A lysine at the start of a helix, just past an arginine and a serine in the preceding loop, was the landmark of this site on the double-stranded RNA-binding (DRBM) domain of ribonuclease 3 from Streptococcus agalactiae serotype V. The binder was a nanobody (VHH).

Target sequence: DYKTSLQELLQSHGDVKIDYQVTNESGPAHAKEFEVTVSVNQENLSQGIGRSKKAAEQDAAKNALATLQ

Starting nanobody: EVQLVESGGGVVQPGRSLRLSCAASGFTFSDYQMHWVRQAPGKGLEWIGNIDDDGDTYYNPSLKSLVTISRDDSTNTLYLQMNSLRAEDTAIYYCARLDDFYDSRDPFGGFDYWGKGTLVTVSS

Structure prediction before any mutation:
């Protein structure tokens, strides 16, 4: 679970507020694609995409972990 | 094992309403975007709509005034409410689960599990 891993990594360095926001929706109704931006203490950290909002959040967390490791 | 079991189908008169259920088991239902799809006799699949994990719904524009999708995560149940039914709504109705890892090149290939369907016949 990338969201859990990201939270554990960031909180090992102090109190952090992690937020996920849908920042884009595209595609036809039957095949929507969501873009989610993850931010830490109100600064954008990474983005992800997915066919559901939860999948996009996990992808954003995965990409954030890749940049921090 | 993932299972999806539709129920609530049957013969109904035109103009009536019907609610279909889809009982889910074998997975964390609240984590998944769920879809309703139908197939009229001798026709291809027609997408009805979906409900995301947060409860937001999206509908086929040609059906959106006739249908409502809801979910109850406490009972692992997906619902399809259909109103003002017409003969052309006669079909087998399926629920389907979106695969989170799906490549988006096939419009119906993203559903990794389907129910067996429930038949709705709209007839005088």

All structures and effects on binding came from computer modelling, and none was measured. Residues are numbered sequentially along each chain, not by an antibody scheme.

In the starting model, that lysine, target K53, met binder D52, D54 and D56 of CDR2, while target K54 paired with D31 of CDR1. Binder Q33, L98 and Y102 gathered around target R51, and framework W47 lay against target A29 and H30. Each variant was made from the best design so far and compared with it.

## Variant 1: Q33Y

The CDR1 replacement Q33Y scored far below the starting design. The glutamine had hydrogen-bonded to the backbone of target R51, whereas with tyrosine the complex could not be modelled reliably. A bulky, rigid ring probably fitted poorly so near the target's main chain. Q33 was kept.

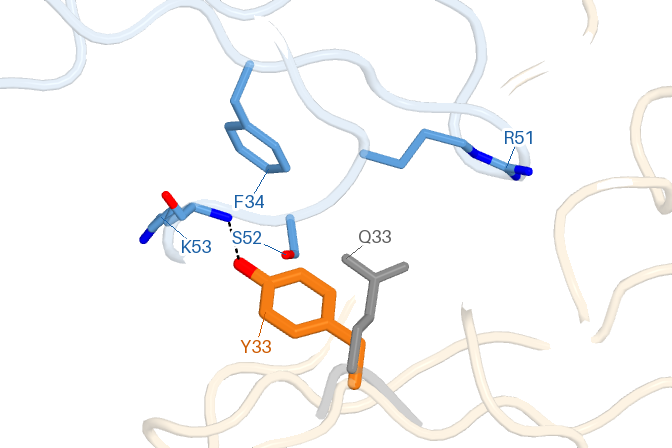
Q33Y with the old side chain in gray, the new one in orange, and target F34, R51, S52 and K53 in blue. Dashes in these pictures mark polar contacts in a single prediction; the text follows the consensus of the predictions, so the two can differ.

## Variant 2: D52Y

Predicted affinity decreased with D52Y in CDR2. The aspartate had rested against target S52 and K53 and hydrogen-bonded to the K53 backbone. No dependable binding arrangement emerged for tyrosine, which likely could not mimic a short side chain accepting a hydrogen bond at close range. D52 stayed.

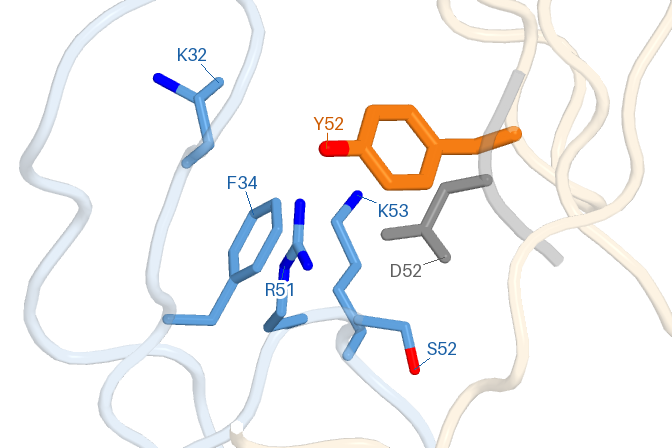
Binder D52Y beside target K32, F34, R51, S52 and K53.

## Variant 3: Q33V and D100P

Together, Q33V in CDR1 and D100P in CDR3 were predicted to be neutral. Valine gave up the hydrogen bond to the target R51 backbone and leaned on target S52. Where D100 had lain against target A55, proline only grazed R51, S52 and A55.

CDR2 also adjusted. Binder D52 exchanged its S52 contact and backbone hydrogen bond for a salt bridge with target K53, binder D53 picked up a bond to the K53 backbone, and binder Y58 left target F34. Gains and losses may have cancelled, and the starting design was retained.

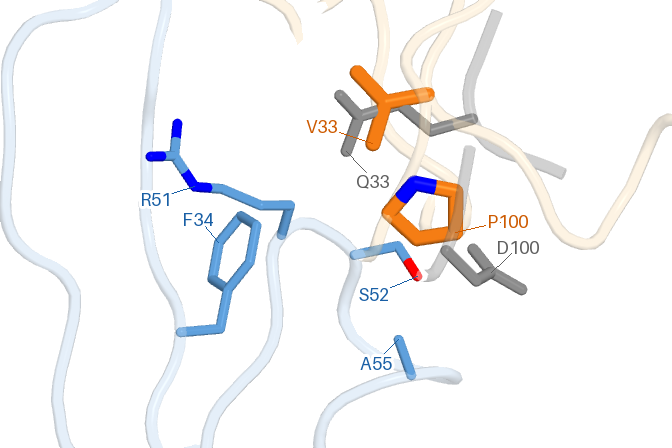
Binder Q33V and D100P with target F34, R51, S52 and A55.

## Variant 4: Y58K and L98A

Combining Y58K in CDR2 with L98A in CDR3 was computed to be strongly unfavorable. Y58 had hydrogen-bonded to target E25 and lain against K32 and F34, while L98 had contacted target R51. The variant could not be placed with confidence. Losing the ring, shortening the leucine or bringing a positive charge near target K32 could each have contributed, and neither replacement was kept.

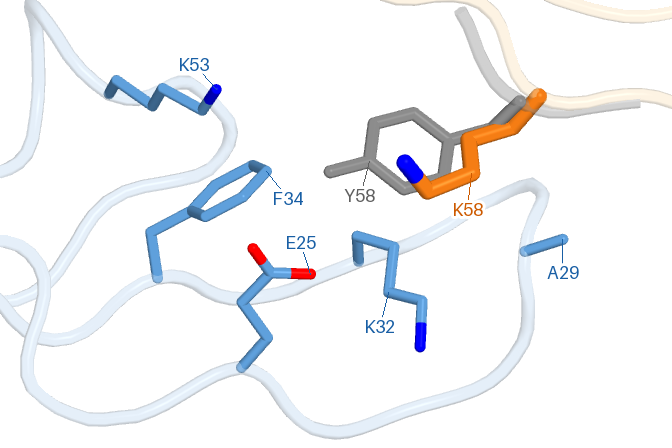
Binder Y58K among target E25, A29, K32, F34 and K53.

## Variant 5: Y102S

The CDR3 replacement Y102S gave a better predicted binder. Tyrosine had pressed against target R51, which serine hardly reached, but the backbone of binder S104 now hydrogen-bonded to that arginine. Removing the ring may have let the loop's main chain approach R51, whose guanidinium group is a good partner for backbone carbonyls. This became the best design so far.

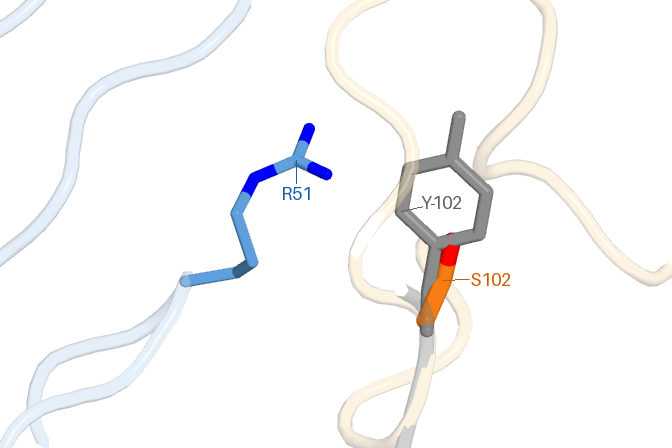
Binder Y102S next to target R51.

## Variant 6: D54G and S102F

With D54G in CDR2 and S102F in CDR3, predicted affinity decreased sharply. D54 had lain against target K53 and formed a salt bridge with it, and S102 had lightly touched target R51. The variant yielded no trustworthy complex. Glycine removed a charge partner and phenylalanine restored a ring at 102, both plausible costs that could not be separated. Both were discarded.

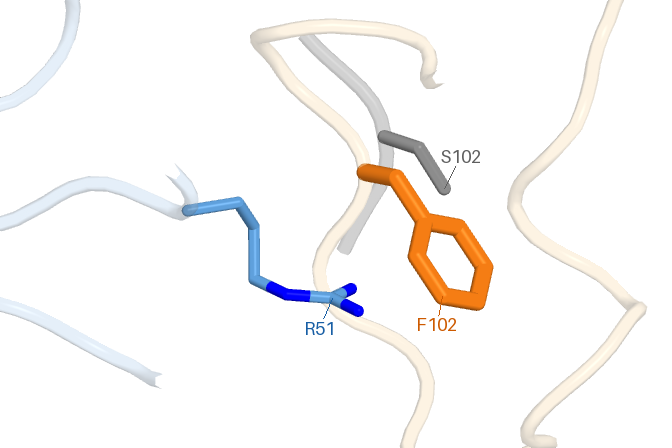
Binder S102F next to target R51.

## Variant 7: S102E

S102E scored below the best design so far. Although glutamate can pair with arginine, it made no lasting target contact, and both serine's light touch on target R51 and the bond from the binder S104 backbone disappeared. The longer, charged side chain may have disturbed the loop's approach, so serine remained.

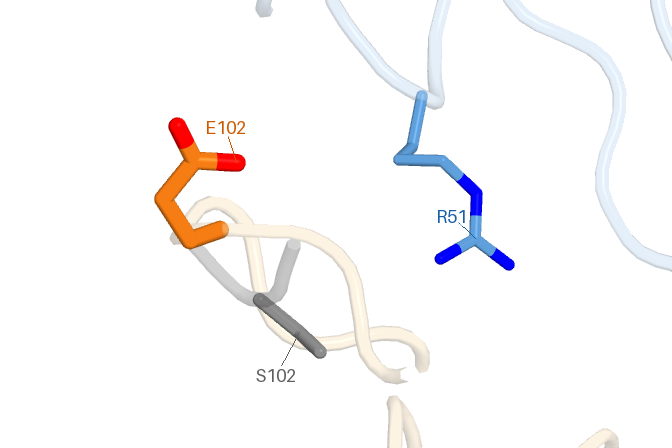
Binder S102E shown with target R51.

## Variant 8: D54S

D54S in CDR2 was predicted to be deleterious. Serine lost the salt bridge to target K53 and only brushed that lysine. Binder D52 formed its own salt bridge with K53, but gave up its hydrogen bond to the K53 backbone and its contact with target S52. That rearrangement apparently did not make up for the missing carboxylate, and D54 was kept.

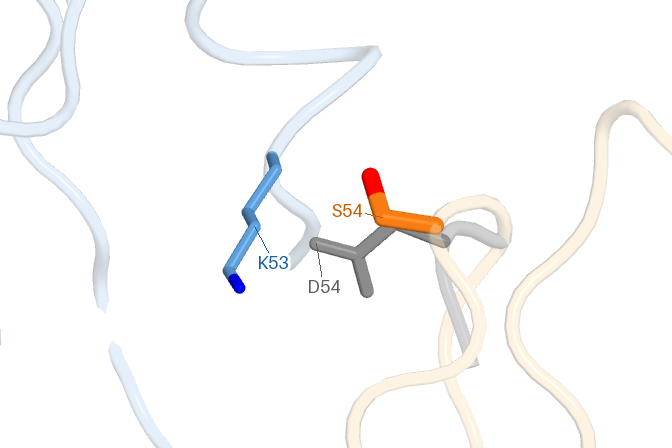
Binder D54S beside target K53.

## Variant 9: D56L

D56L, further along CDR2, made a poorer predicted binder. A salt bridge with target K53 gave way to glancing contacts with E25 and K53, and binder Y58 lost its contact with target F34. A nonpolar side chain probably had little to offer between two charged residues. The aspartate stayed.

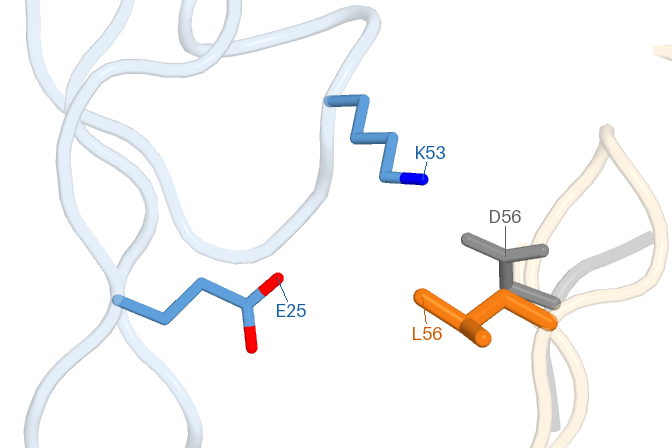
Binder D56L with target E25 and K53.

## Variant 10: D100P

Predicted affinity increased with D100P in CDR3. In the best design so far, the aspartate had hydrogen-bonded to target S52 and rested on A55. Proline only skimmed target R51 and A55, yet the backbone of binder S102 gained a hydrogen bond to R51. Because proline restricts the main chain, it may have held the loop in a shape suited to the arginine. D100P was carried forward with Y102S.

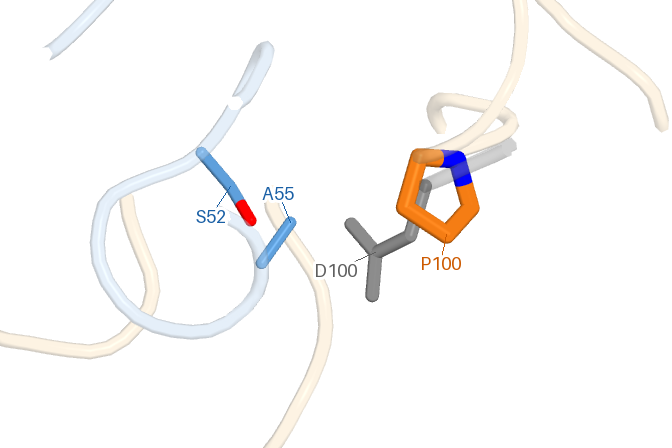
Binder D100P near target S52 and A55.

## Variant 11: Y58L and L98D

The pair Y58L and L98D scored far below the best design so far. No reliable complex was obtained, so the new contacts were unknown. Leucine could not supply tyrosine's hydrogen bond to target E25, and aspartate lacked the nonpolar surface that L98 had offered target R51. Either loss may have mattered, and both original residues were retained.

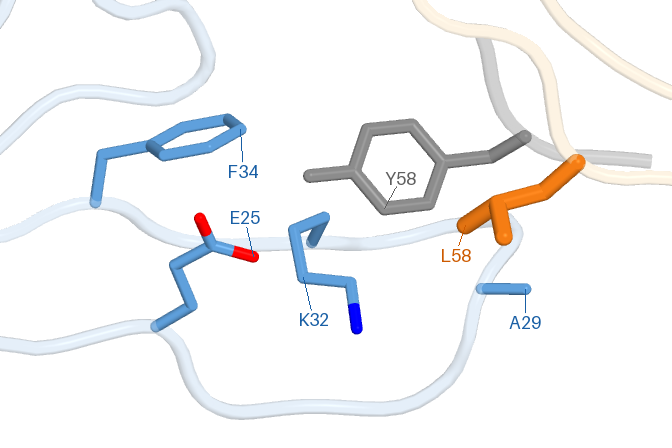
Binder Y58L among target E25, A29, K32 and F34.

## Variant 12: Q33V and F111L

Q33V in CDR1 with F111L in CDR3 was computed to be favorable. Valine again traded the bond to the target R51 backbone for contact with S52, while neither residue at binder position 111 touched the target consistently. Binder D52 left target S52 and the K53 backbone for contact with F34 and a salt bridge with K53. Binder D53 settled against target S52, and binder Y58 moved off F34.

Valine had been part of a neutral pair in variant 3, so the benefit could have depended on S102, on an indirect effect of L111, or on the combination. Both replacements were carried forward.

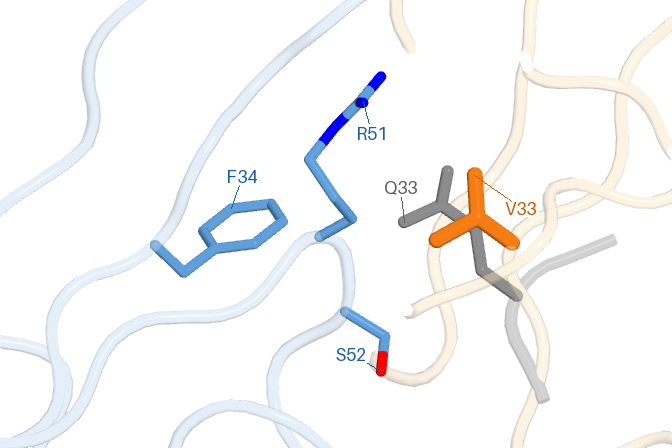
Binder Q33V beside target F34, R51 and S52.

## Variant 13: D31R

The CDR1 charge reversal D31R decreased predicted affinity. Aspartate had lain against target K54 in a salt bridge, whereas arginine made only marginal contact with target S52 and K54. Turning an attractive pair into two positive charges was the likely cost, and D31 remained.

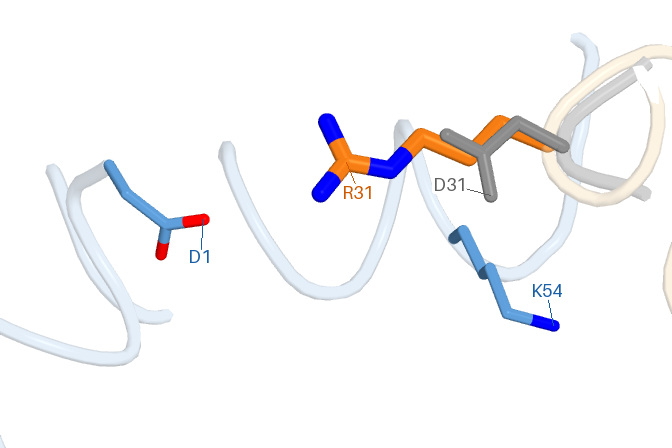
Binder D31R with target D1 and K54.

## Variant 14: D53N

D53N in CDR2 was computed to be unfavorable. The aspartate had nestled against target S52 and K53 and hydrogen-bonded to the backbones of K53 and K54. Asparagine kept only the K54 bond. Binder D52 took over the bond to the K53 backbone, losing its salt bridge and its contact with target F34.

The first turn of a helix exposes backbone NH groups, and a carboxylate probably capped them better than a neutral amide of similar shape. D53 was kept.

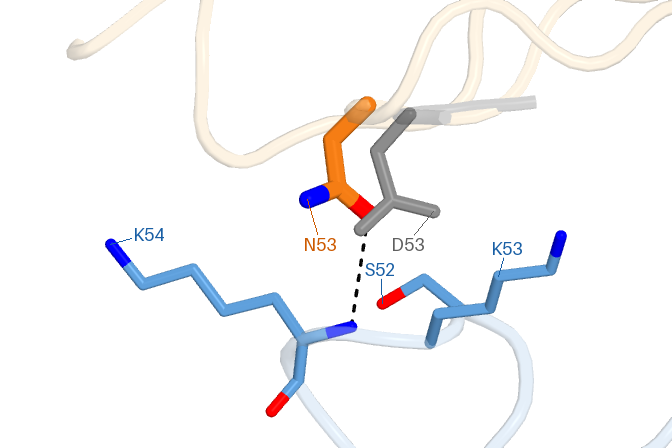
Binder D53N beside target S52, K53 and K54.

## Variant 15: L98I and S104K

Two CDR3 replacements, L98I and S104K, produced a poorer predicted binder. Isoleucine scarcely reached target R51, which leucine had lain against, while K104 preserved the backbone hydrogen bond to it. New bonds ran from the backbones of binder D31 and P100 to target S52 and R51, respectively, but binder D52 and Y58 lost their contacts with target F34 and A29. Looser packing or added positive charge near a basic site may have outweighed the gains. Neither replacement was adopted.

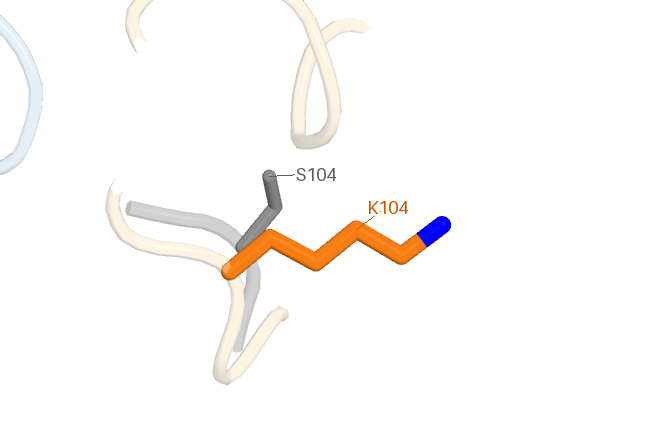
Binder S104K, with no target residue near enough to be drawn.

## Variant 16: S30D and G110N

S30D in CDR1 with G110N in CDR3 was predicted to be deleterious. Position 30 only grazed target K54 before and after, and N110 added faint contacts with target A31 and R51 where glycine had no steady ones. Two hydrogen bonds from the binder backbone vanished, S104 to target R51 and R105 to target H30. Replacing glycine may have reshaped CDR3, though its effect was not isolated. The pair was dropped.

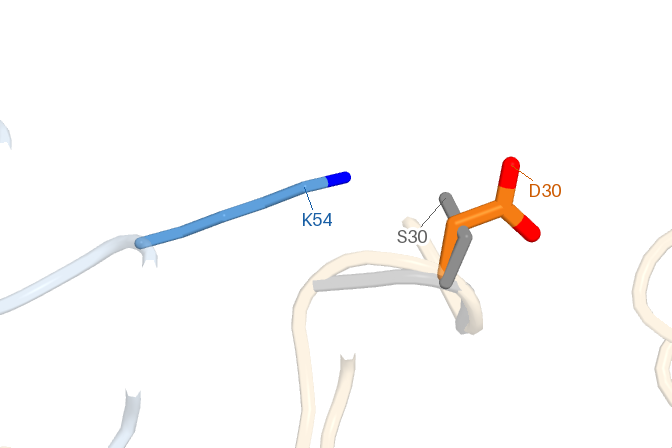
Binder S30D near target K54.

## Variant 17: Y58D and R105P

Y58D in CDR2 and R105P in CDR3 together scored below the best design so far. D58 stayed against target A29 and formed a salt bridge with K32, but lost tyrosine's hydrogen bond to E25 and its packing against K32. P105 kept the backbone bond to target H30. The contacts pointed toward position 58, although a cost from proline could not be excluded. Neither was kept.

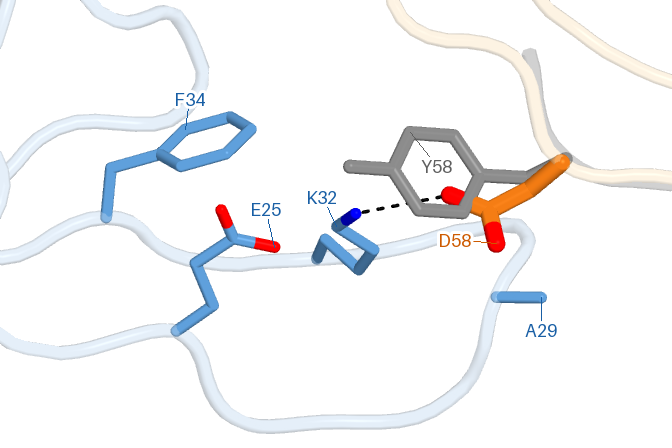
Binder Y58D among target E25, A29, K32 and F34.

## Variant 18: S102D

S102D gave a much poorer predicted binder. Aspartate preserved the backbone hydrogen bond to target R51 and even added a salt bridge with it, so the contacts did not explain the result. As with glutamate, a complementary charge at this position was not enough, and serine stayed.

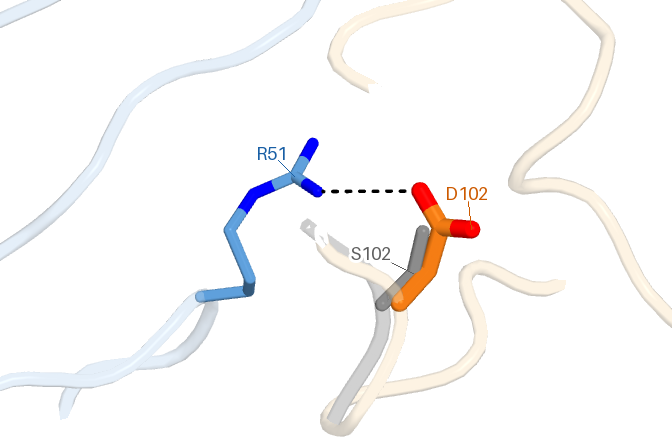
Binder S102D next to target R51.

## Variant 19: D106S

D106S in CDR3 was predicted to be neutral. Both side chains made only slight contact with target H30, suggesting that this charge contributed little. D106 was retained.

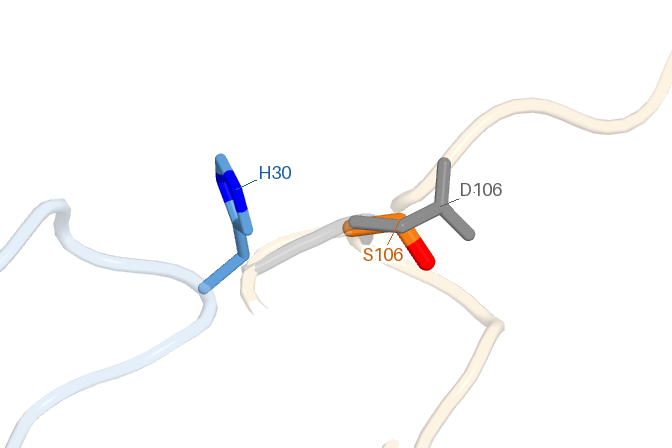
Binder D106S near target H30.

## The overall best design

The best design was variant 12, which carried Q33V, D100P, Y102S and F111L. It scored far above the start, and its interface was predicted with moderate confidence.

Final sequence: EVQLVESGGGVVQPGRSLRLSCAASGFTFSDYVMHWVRQAPGKGLEWIGNIDDDGDTYYNPSLKSLVTISRDDSTNTLYLQMNSLRAEDTAIYYCARLDPFSDSRDPFGGLDYWGKGTLVTVSS

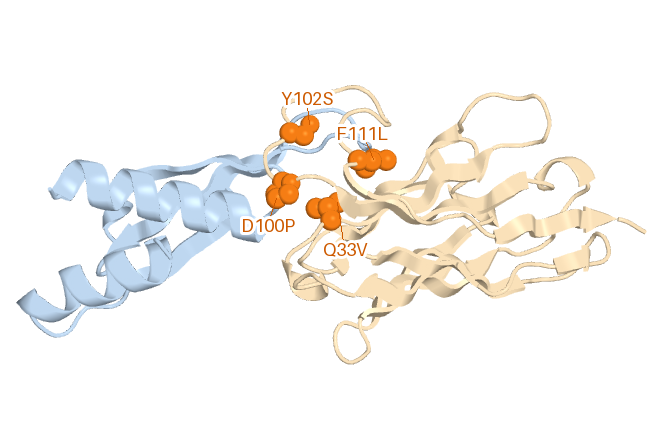
The whole final complex, with the target in pale blue, the binder in pale orange and the side chains that differ from the start as orange spheres.

## What the predictions favored

The predictions favored acidic binder residues around the start of the target helix: D52, D54 and D56 for the charge of K53, D31 for K54, and D53 for the backbone of both lysines. Every variant that removed one of these aspartates scored lower. Nearby, tyrosine was preferred at binder position 58, facing target E25, A29 and K32, and leucine at 98, against target R51, although both were changed only in paired replacements. Binder W47, N50 and P107 contacted the target loop at A29 and H30 but were never varied.

Target R51 appeared best served by hydrogen bonds from the CDR3 backbone, with proline at 100 and a small, neutral serine at 102. A compact valine at binder position 33 was favored when introduced with L111. The binder choices to avoid were aromatic rings at 33, 52 and 102, a positive charge at 31, and an acid at 102, however inviting the neighboring arginine looked.